Interviewer: What is the target, and where does the binder sit?

Designer: It is an enamine/imine deaminase from Pseudomonadota. A 76-residue minibinder lies across the end of one target helix, the neighbouring loops and the N-terminal stretch. All structures and binding outcomes here are computer predictions, not measurements.

Interviewer: The target sequence is MTAKIRITSPHVAEAAPGLWSNCLQVGDSLYLSGLTSRANDGNTIDGADEYEQSRVIFTKIKHLVEAAGGHIDDVVTLTVFVTRMSGNQGVWRARREFFSGDFPACALVEVTSLAKPEILVEIQGQARLGASSAKPR

The starting binder is VLDIDFGNDLSEEDAAKFRRILERLAYRVREEGISEEELETTFDNQFRRLVGQDEGDPELRAKRKKYIKQFREALQ

Backbone model:
Amino acid sequence: MTAKIRITSPHVAEAAPGLWSNCLQVGDSLYLSGLTSRANDGNTIDGADEYEQSRVIFTKIKHLVEAAGGHIDDVVTLTVFVTRMSGNQGVWRARREFFSGDFPACALVEVTSLAKPEILVEIQGQARLGASSAKPR
Amino acid sequence: VLDIDFGNDLSEEDAAKFRRILERLAYRVREEGISEEELETTFDNQFRRLVGQDEGDPELRAKRKKYIKQFREALQ
Repeated sequence: MTAKIRITSPHVAEAAPGLWSNCLQVGDSLYLSGLTSRANDGNTIDGADEYEQSRVIFTKIKHLVEAAGGHIDDVVTLTVFVTRMSGNQGVWRARREFFSGDFPACALVEVTSLAKPEILVEIQGQARLGASSAKPR
Repeated sequence: VLDIDFGNDLSEEDAAKFRRILERLAYRVREEGISEEELETTFDNQFRRLVGQDEGDPELRAKRKKYIKQFREALQ
């Protein structure tokens, strides 16, 4: 029986009980919630623009994938939600700073709003543990 | 390569998966200096997945204690 396991990281605050999990693992697949640059205080949105917010989000993704025993390049797909299409360059700049080789499959779409007006970017993704196991260390 | 013997607690396939994860964790410990909390969290995430989730089960607690000790010894 393949268990569903909640993956937590000491570097990434979890939602209040009964809401959602930041990361679930089933087999070798990791399912990441849509993450934002919300600070661990639960209130502040870190980063003044899409680049800075995306860097925070990719750092969270990295921490969660590492907590599962993986590597950031194990991420295979991303869905990016922005409130302004003009911000897409900032997201792509941040992405280049975290991934190597063949980057994740990706869609970026503009939406009317996210949960708070300060939130410019939300990123959802999936990883497959071991996808990058052949890469040099 | 980590030489951890899981005996009959894991299938051959699951033992290989756990070793691969622990090898990556060992690399992070040696090269990045991760905290004890981060080490234990990563170990426990995969121990729960592959070996068992019932934190109240004394047999699982003993297995966790045994395997994390072996992992720490292998880091030396």

That is our reference until a variant beats it. What would you expect from Ile21→Phe in the binder?

Designer: Weaker binding, probably. Ile21, in the first helix, grazes target Ala68, Gly69 and Leu129. Phenylalanine rests against Gly69 alone, and binder Arg24 loses its salt bridge to target Asp74. The ring may be too bulky here.

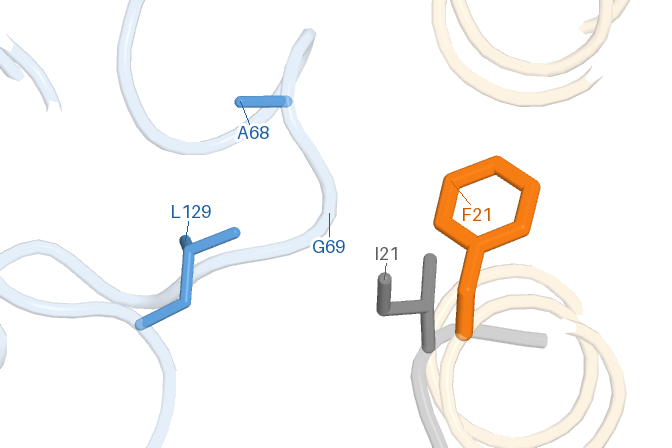
Ile21→Phe near target Ala68, Gly69 and Leu129, with the old side chain gray, the new one orange and target residues blue. Dashes in these pictures mark polar contacts in a single prediction; the text counts only contacts that most of the models share.

Interviewer: Is Val51→Leu a gain, a loss or neutral?

Designer: Neutral, as predicted. At this second-helix position, neither side chain keeps a lasting hold on the target.

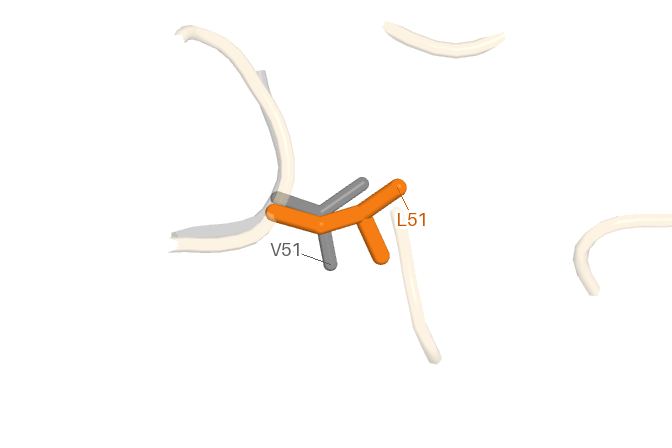
Val51→Leu, with no target residue close enough to draw.

Interviewer: Does Glu37→Tyr make a better binder?

Designer: No, a worse one is predicted. Both residues lean on target Pro10 from the second helix, so the ring finds no new partner. Binder Arg24 again loses its bridge to target Asp74, though the local contacts don't explain why.

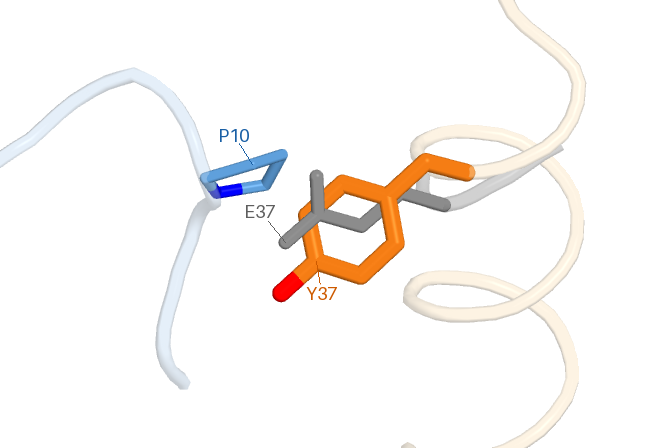
Glu37→Tyr beside target Pro10.

Interviewer: What would you expect from Arg28→Tyr?

Designer: Expect much weaker binding. Arg28, in the first helix, lies against target Glu66 and forms a salt bridge with it. With tyrosine, the binder cannot be placed reliably. Losing the positive charge is a plausible cause, especially with binder Glu32 and Glu38 close to that same acid.

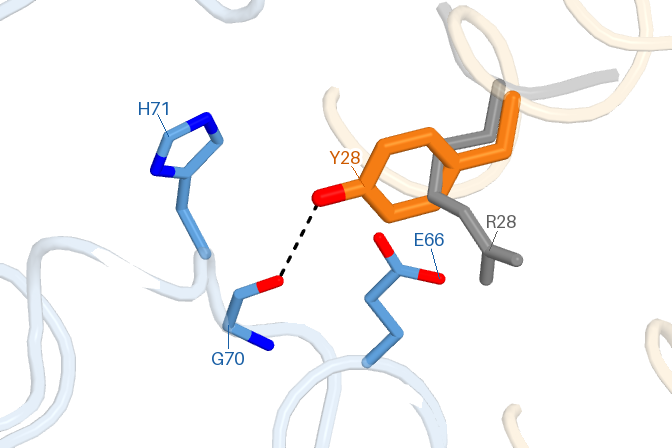
Arg28→Tyr near target Glu66, Gly70 and His71.

Interviewer: How would you label Arg24→Gln?

Designer: A predicted loss. From the first helix, Arg24 covers target Gly70 and His71, pairs with Asp74 and hydrogen-bonds to Ser132. The shorter, uncharged glutamine gives all that up and touches Pro136 instead, so reach and charge may both matter.

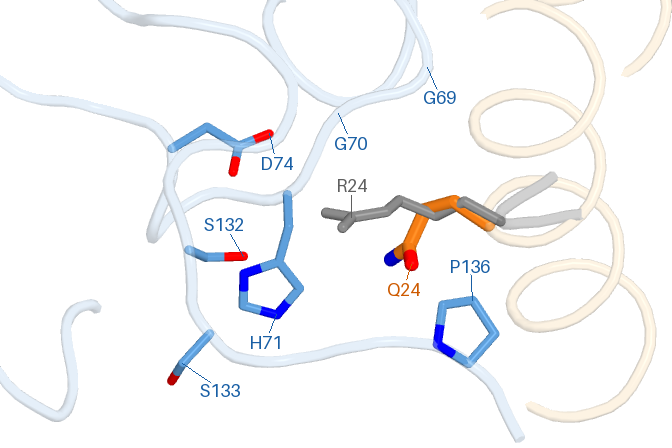
Arg24→Gln near target Gly70, His71, Asp74, Ser132 and Pro136.

Interviewer: Does Arg49→Phe improve the binder?

Designer: Yes, it is predicted to, and it becomes the reference. Arg49, in the second helix, touches target Ile5 and Gln25, hydrogen-bonds to the Gly27 backbone and pairs with Asp28. Phenylalanine gives up the polar links but lies against Ile5, Gln25 and Gly27, while binder Glu38 settles against target His11. Covering this patch with a nonpolar ring seems worth more than the salt bridge.

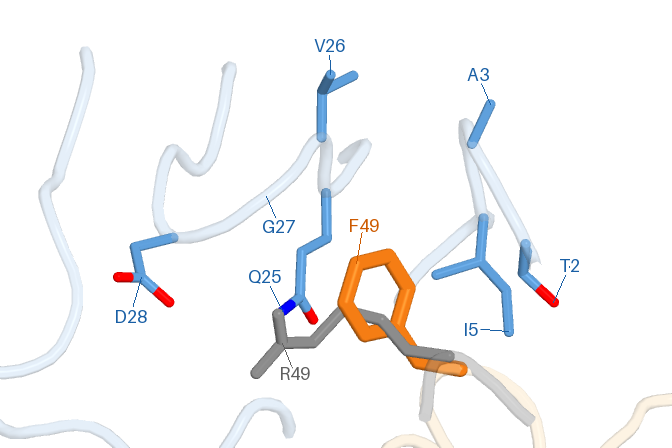
Arg49→Phe among target Ile5, Gln25, Gly27 and Asp28.

Interviewer: With Phe49 in place, what would you expect from Ile21→Lys?

Designer: Far weaker binding, most likely. Isoleucine skims target Ala68 and Gly69, whereas lysine presses on Gly69 without finding a charged partner. Binder Glu38 also shifts its packing from target His11 to Pro10. As with phenylalanine, size may be the problem, perhaps compounded by charge.

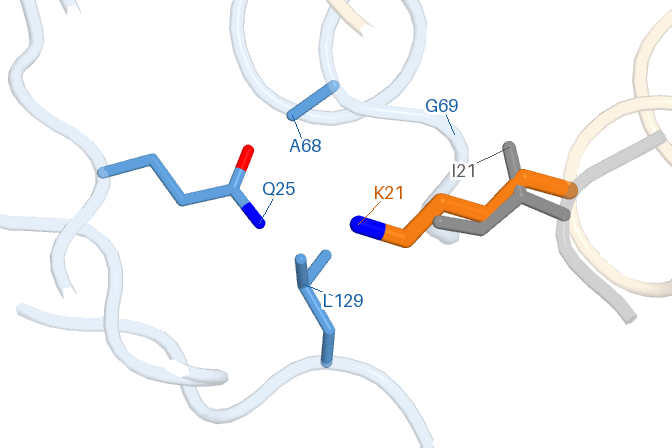
Ile21→Lys near target Gln25, Ala68, Gly69 and Leu129.

Interviewer: Gain, loss or neutral for Asn45→Leu?

Designer: A computed loss. Asn45, in the second helix, touches target Ile7 and hydrogen-bonds to the backbone of Thr8 and Ala67. Leucine keeps the Ile7 contact, but its side chain cannot make those bonds. New ones from binder Thr42 to the backbone of target Glu66 and Ala67 apparently don't compensate.

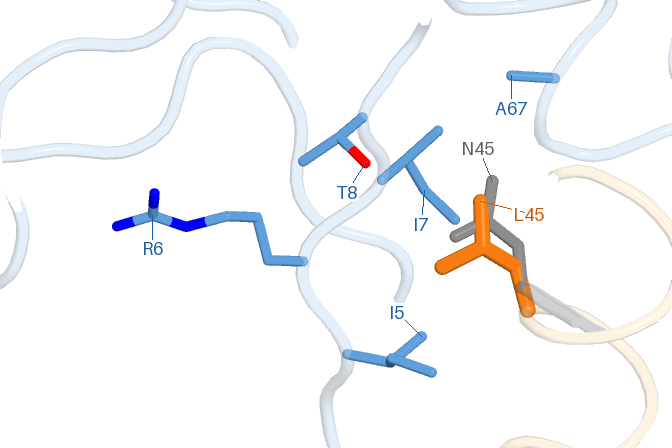
Asn45→Leu near target Ile7, Thr8 and Ala67.

Interviewer: Is the binder better with Gln46→Arg?

Designer: No, it is predicted to be far worse. Gln46, next along the helix, nestles against target Ala68 and hydrogen-bonds to its backbone and to Gln25. Arginine leaves the complex without a dependable arrangement, perhaps because a longer, charged group doesn't fit where the amide does.

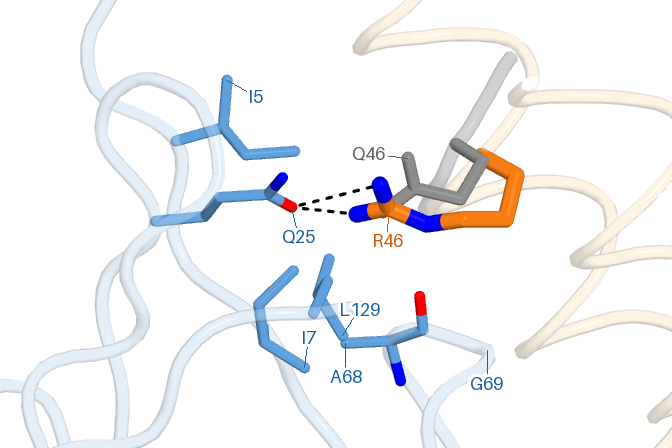
Gln46→Arg near target Gln25, Ala68 and Gly69.

Interviewer: What should we expect of Arg28→Ser?

Designer: Expect a large drop in binding. Serine loses touch with target Glu66. Binder Thr42 gains a hydrogen bond to that residue's backbone, and Phe49 reaches target Val26, but neither rescues the variant. With both a large and a small uncharged replacement faring badly, the salt bridge looks important.

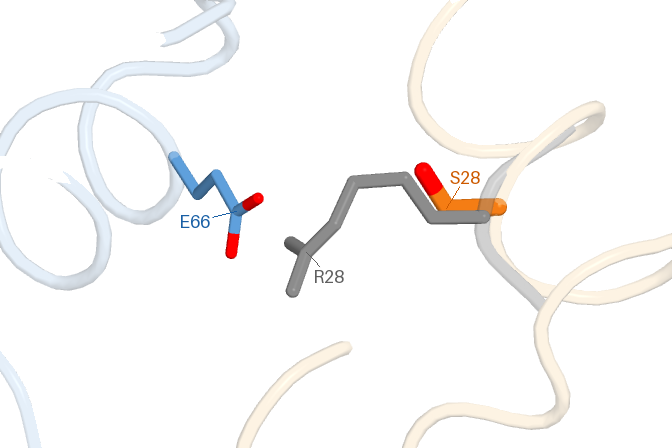
Arg28→Ser opposite target Glu66.

Interviewer: Which label fits Gln46→His?

Designer: A large predicted loss. Glutamine's contacts with target Gln25 and Ala68 give way to an uncertain placement of the whole binder. Histidine can hydrogen-bond too, so alongside arginine this suggests that the position is particular about shape.

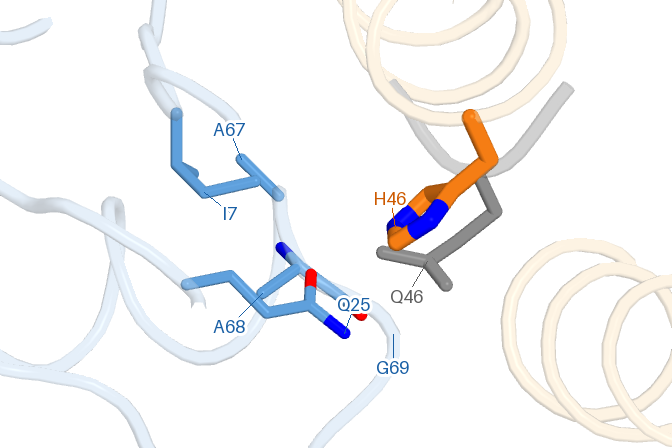
Gln46→His near target Gln25, Ala67 and Ala68.

Interviewer: Does Leu50→Phe make a better binder?

Designer: Yes, by the prediction, and it joins Phe49 in the reference. Leu50, in the second helix, makes no persistent contact with the target, and phenylalanine only brushes target Met1. So light a touch doesn't really explain the gain.

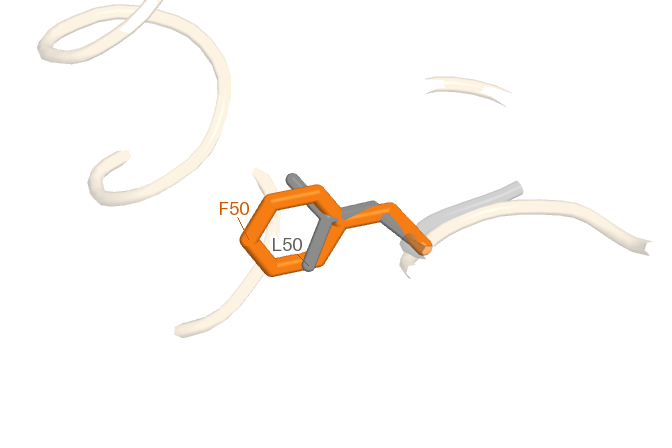
Leu50→Phe, with no target residue near enough to show.

Interviewer: What would you expect from Asp3→Asn?

Designer: Expect roughly unchanged binding. This substitution removes a charge from the binder's opening loop, where neither residue engages the target.

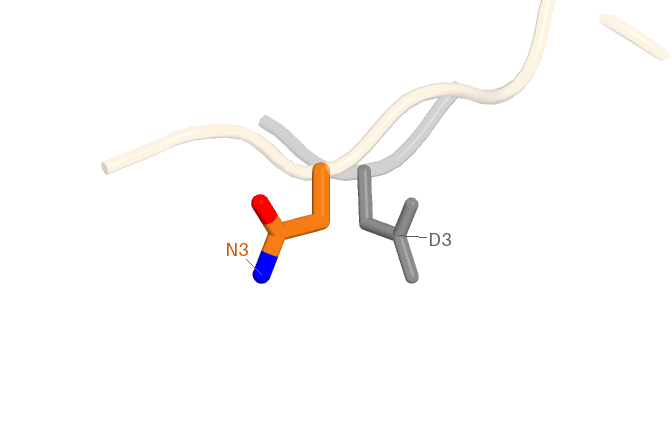
Asp3→Asn, with no target residue within drawing range.

Interviewer: How would you classify Ile21→Gly?

Designer: A predicted gain, carried forward with Phe49 and Phe50. Isoleucine's light contacts with target Ala68, Gly69 and Leu129 shrink to a graze of Gly69. Yet binder Lys17 now meets target Asp28, binder Arg24 meets Gly69, and binder Glu38 meets Pro10, although Gln46 loses its hydrogen bonds to target Gln25 and Ala68. Glycine usually costs helix stability, but removing the side chain may let the surfaces settle together. That would also fit the losses with phenylalanine and lysine.

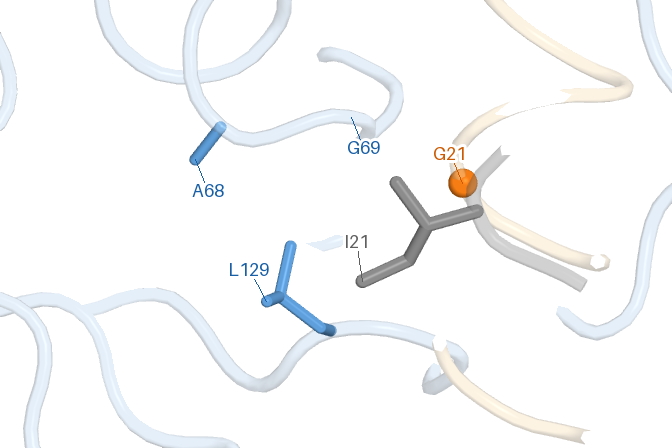
Ile21→Gly near target Ala68, Gly69 and Leu129.

Interviewer: Does Phe49→Asp improve on that reference?

Designer: No, it is modelled as much worse. Phe49 now covers target Met1, Ile5, Gln25 and Gly27, and its backbone hydrogen-bonds to that of Thr2. With aspartate, no trustworthy binding arrangement emerges. A short acid probably covers this patch poorly and may repel target Asp28, the former partner of arginine.

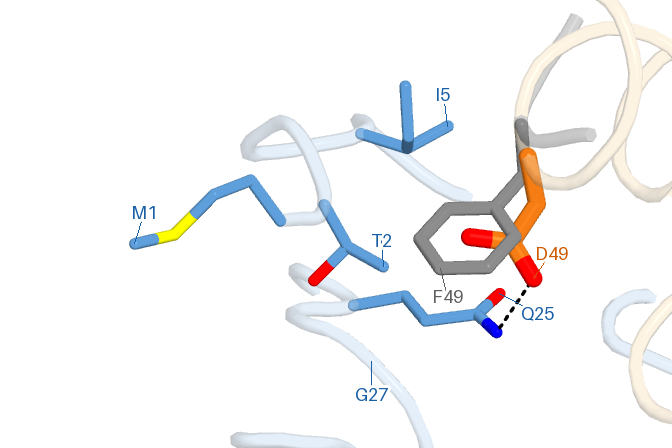
Phe49→Asp among target Met1, Thr2, Ile5, Gln25 and Gly27.

Interviewer: What would you expect from Tyr27→Trp?

Designer: Expect about the same binding. From the first helix, either ring lies against Pro136 and Arg137 at the target's tail. The larger one picks up no further partner.

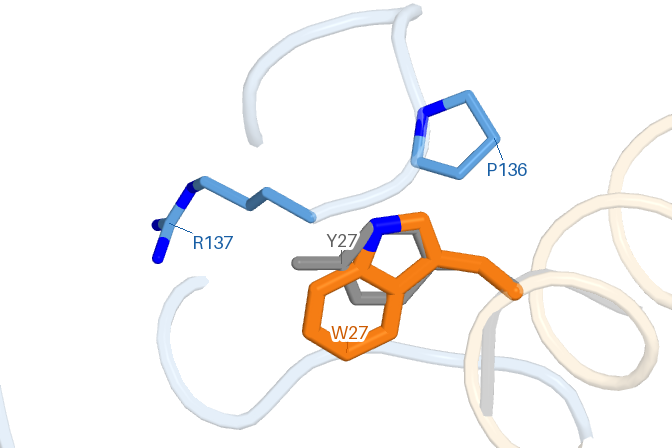
Tyr27→Trp beside target Pro136 and Arg137.

Interviewer: Is Glu23→Ser a gain, a loss or neutral?

Designer: Neutral in the prediction. Glu23, in the first helix, only skims target Pro136. Serine loses that touch, and binder Tyr27 lets go of target Arg137, suggesting that these particular contacts contribute little.

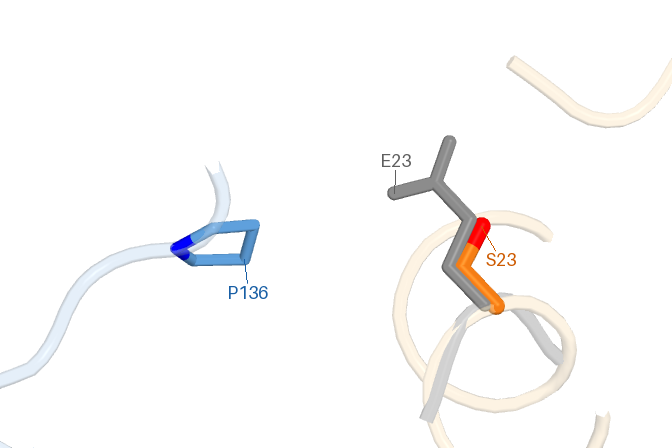
Glu23→Ser near target Pro136.

Interviewer: Does Val51→Leu help on the current reference?

Designer: No, it is predicted to be no different, as before. Neither residue engages the target, and binder Arg24 slips off target His71 at no apparent cost.

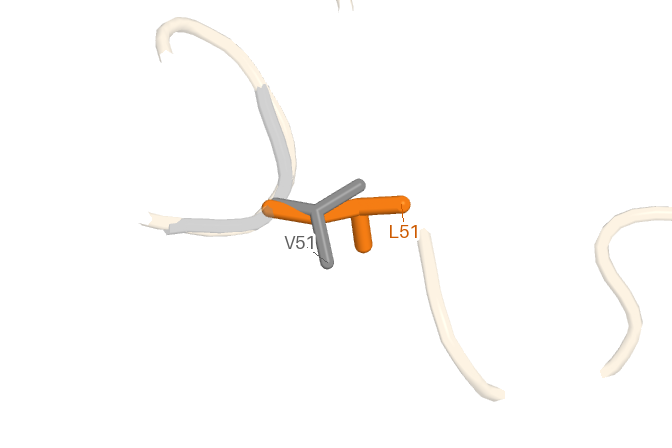
Val51→Leu, with no target residue close enough to appear.

Interviewer: What would you expect from Arg64→Tyr?

Designer: Expect little change in binding. Neither side chain holds the target from this position in the third helix. Binder Arg24 gains a contact with target Arg137, without evident benefit.

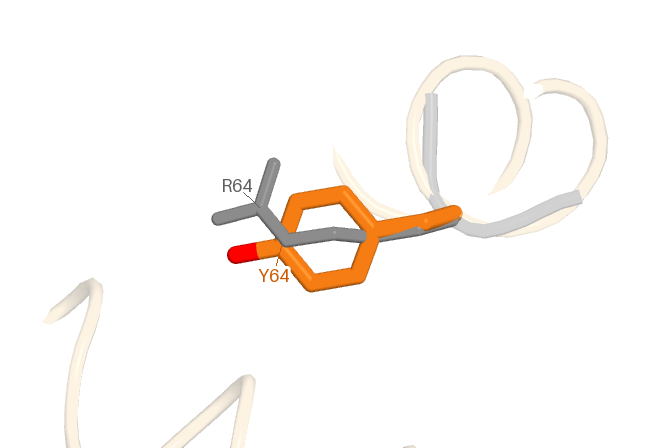
Arg64→Tyr, with no target residue near enough to draw.

Interviewer: Which design is best overall?

Designer: The one carrying Ile21→Gly + Arg49→Phe + Leu50→Phe. It is predicted to bind far better than the start, with a confidently modelled interface. Its sequence is VLDIDFGNDLSEEDAAKFRRGLERLAYRVREEGISEEELETTFDNQFRFFVGQDEGDPELRAKRKKYIKQFREALQ

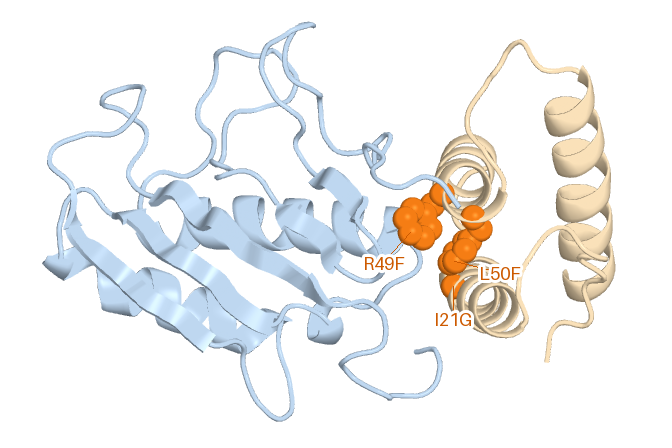
The whole final complex, with the target pale blue, the binder pale orange and side chains that differ from the start as orange spheres.

Interviewer: So what does this target want from a binder?

Designer: The predictions favor an interface carried by the first two helices. On the first, they favor arginine at 28 to pair with target Glu66, and arginine over glutamine at 24, along the target's Gly69 to His71 loop. Glycine does best of the residues tried at 21, and in the final design binder Lys17 forms a salt bridge with target Asp28.

On the second helix, they favor Asn45 for its hydrogen bonds to the target backbone, Gln46 against target Ala68, and an aromatic ring at 49 over target Met1, Ile5, Gln25 and Gly27. Phenylalanine is also preferred at 50, for unclear reasons, and glutamate over tyrosine at 37.

The substitutions tried at binder positions 3, 23, 27, 51 and 64 make little predicted difference. The predictions argue against bulk at 21, an uncharged residue at 28, leucine at 45, arginine or histidine at 46, and an acid at 49.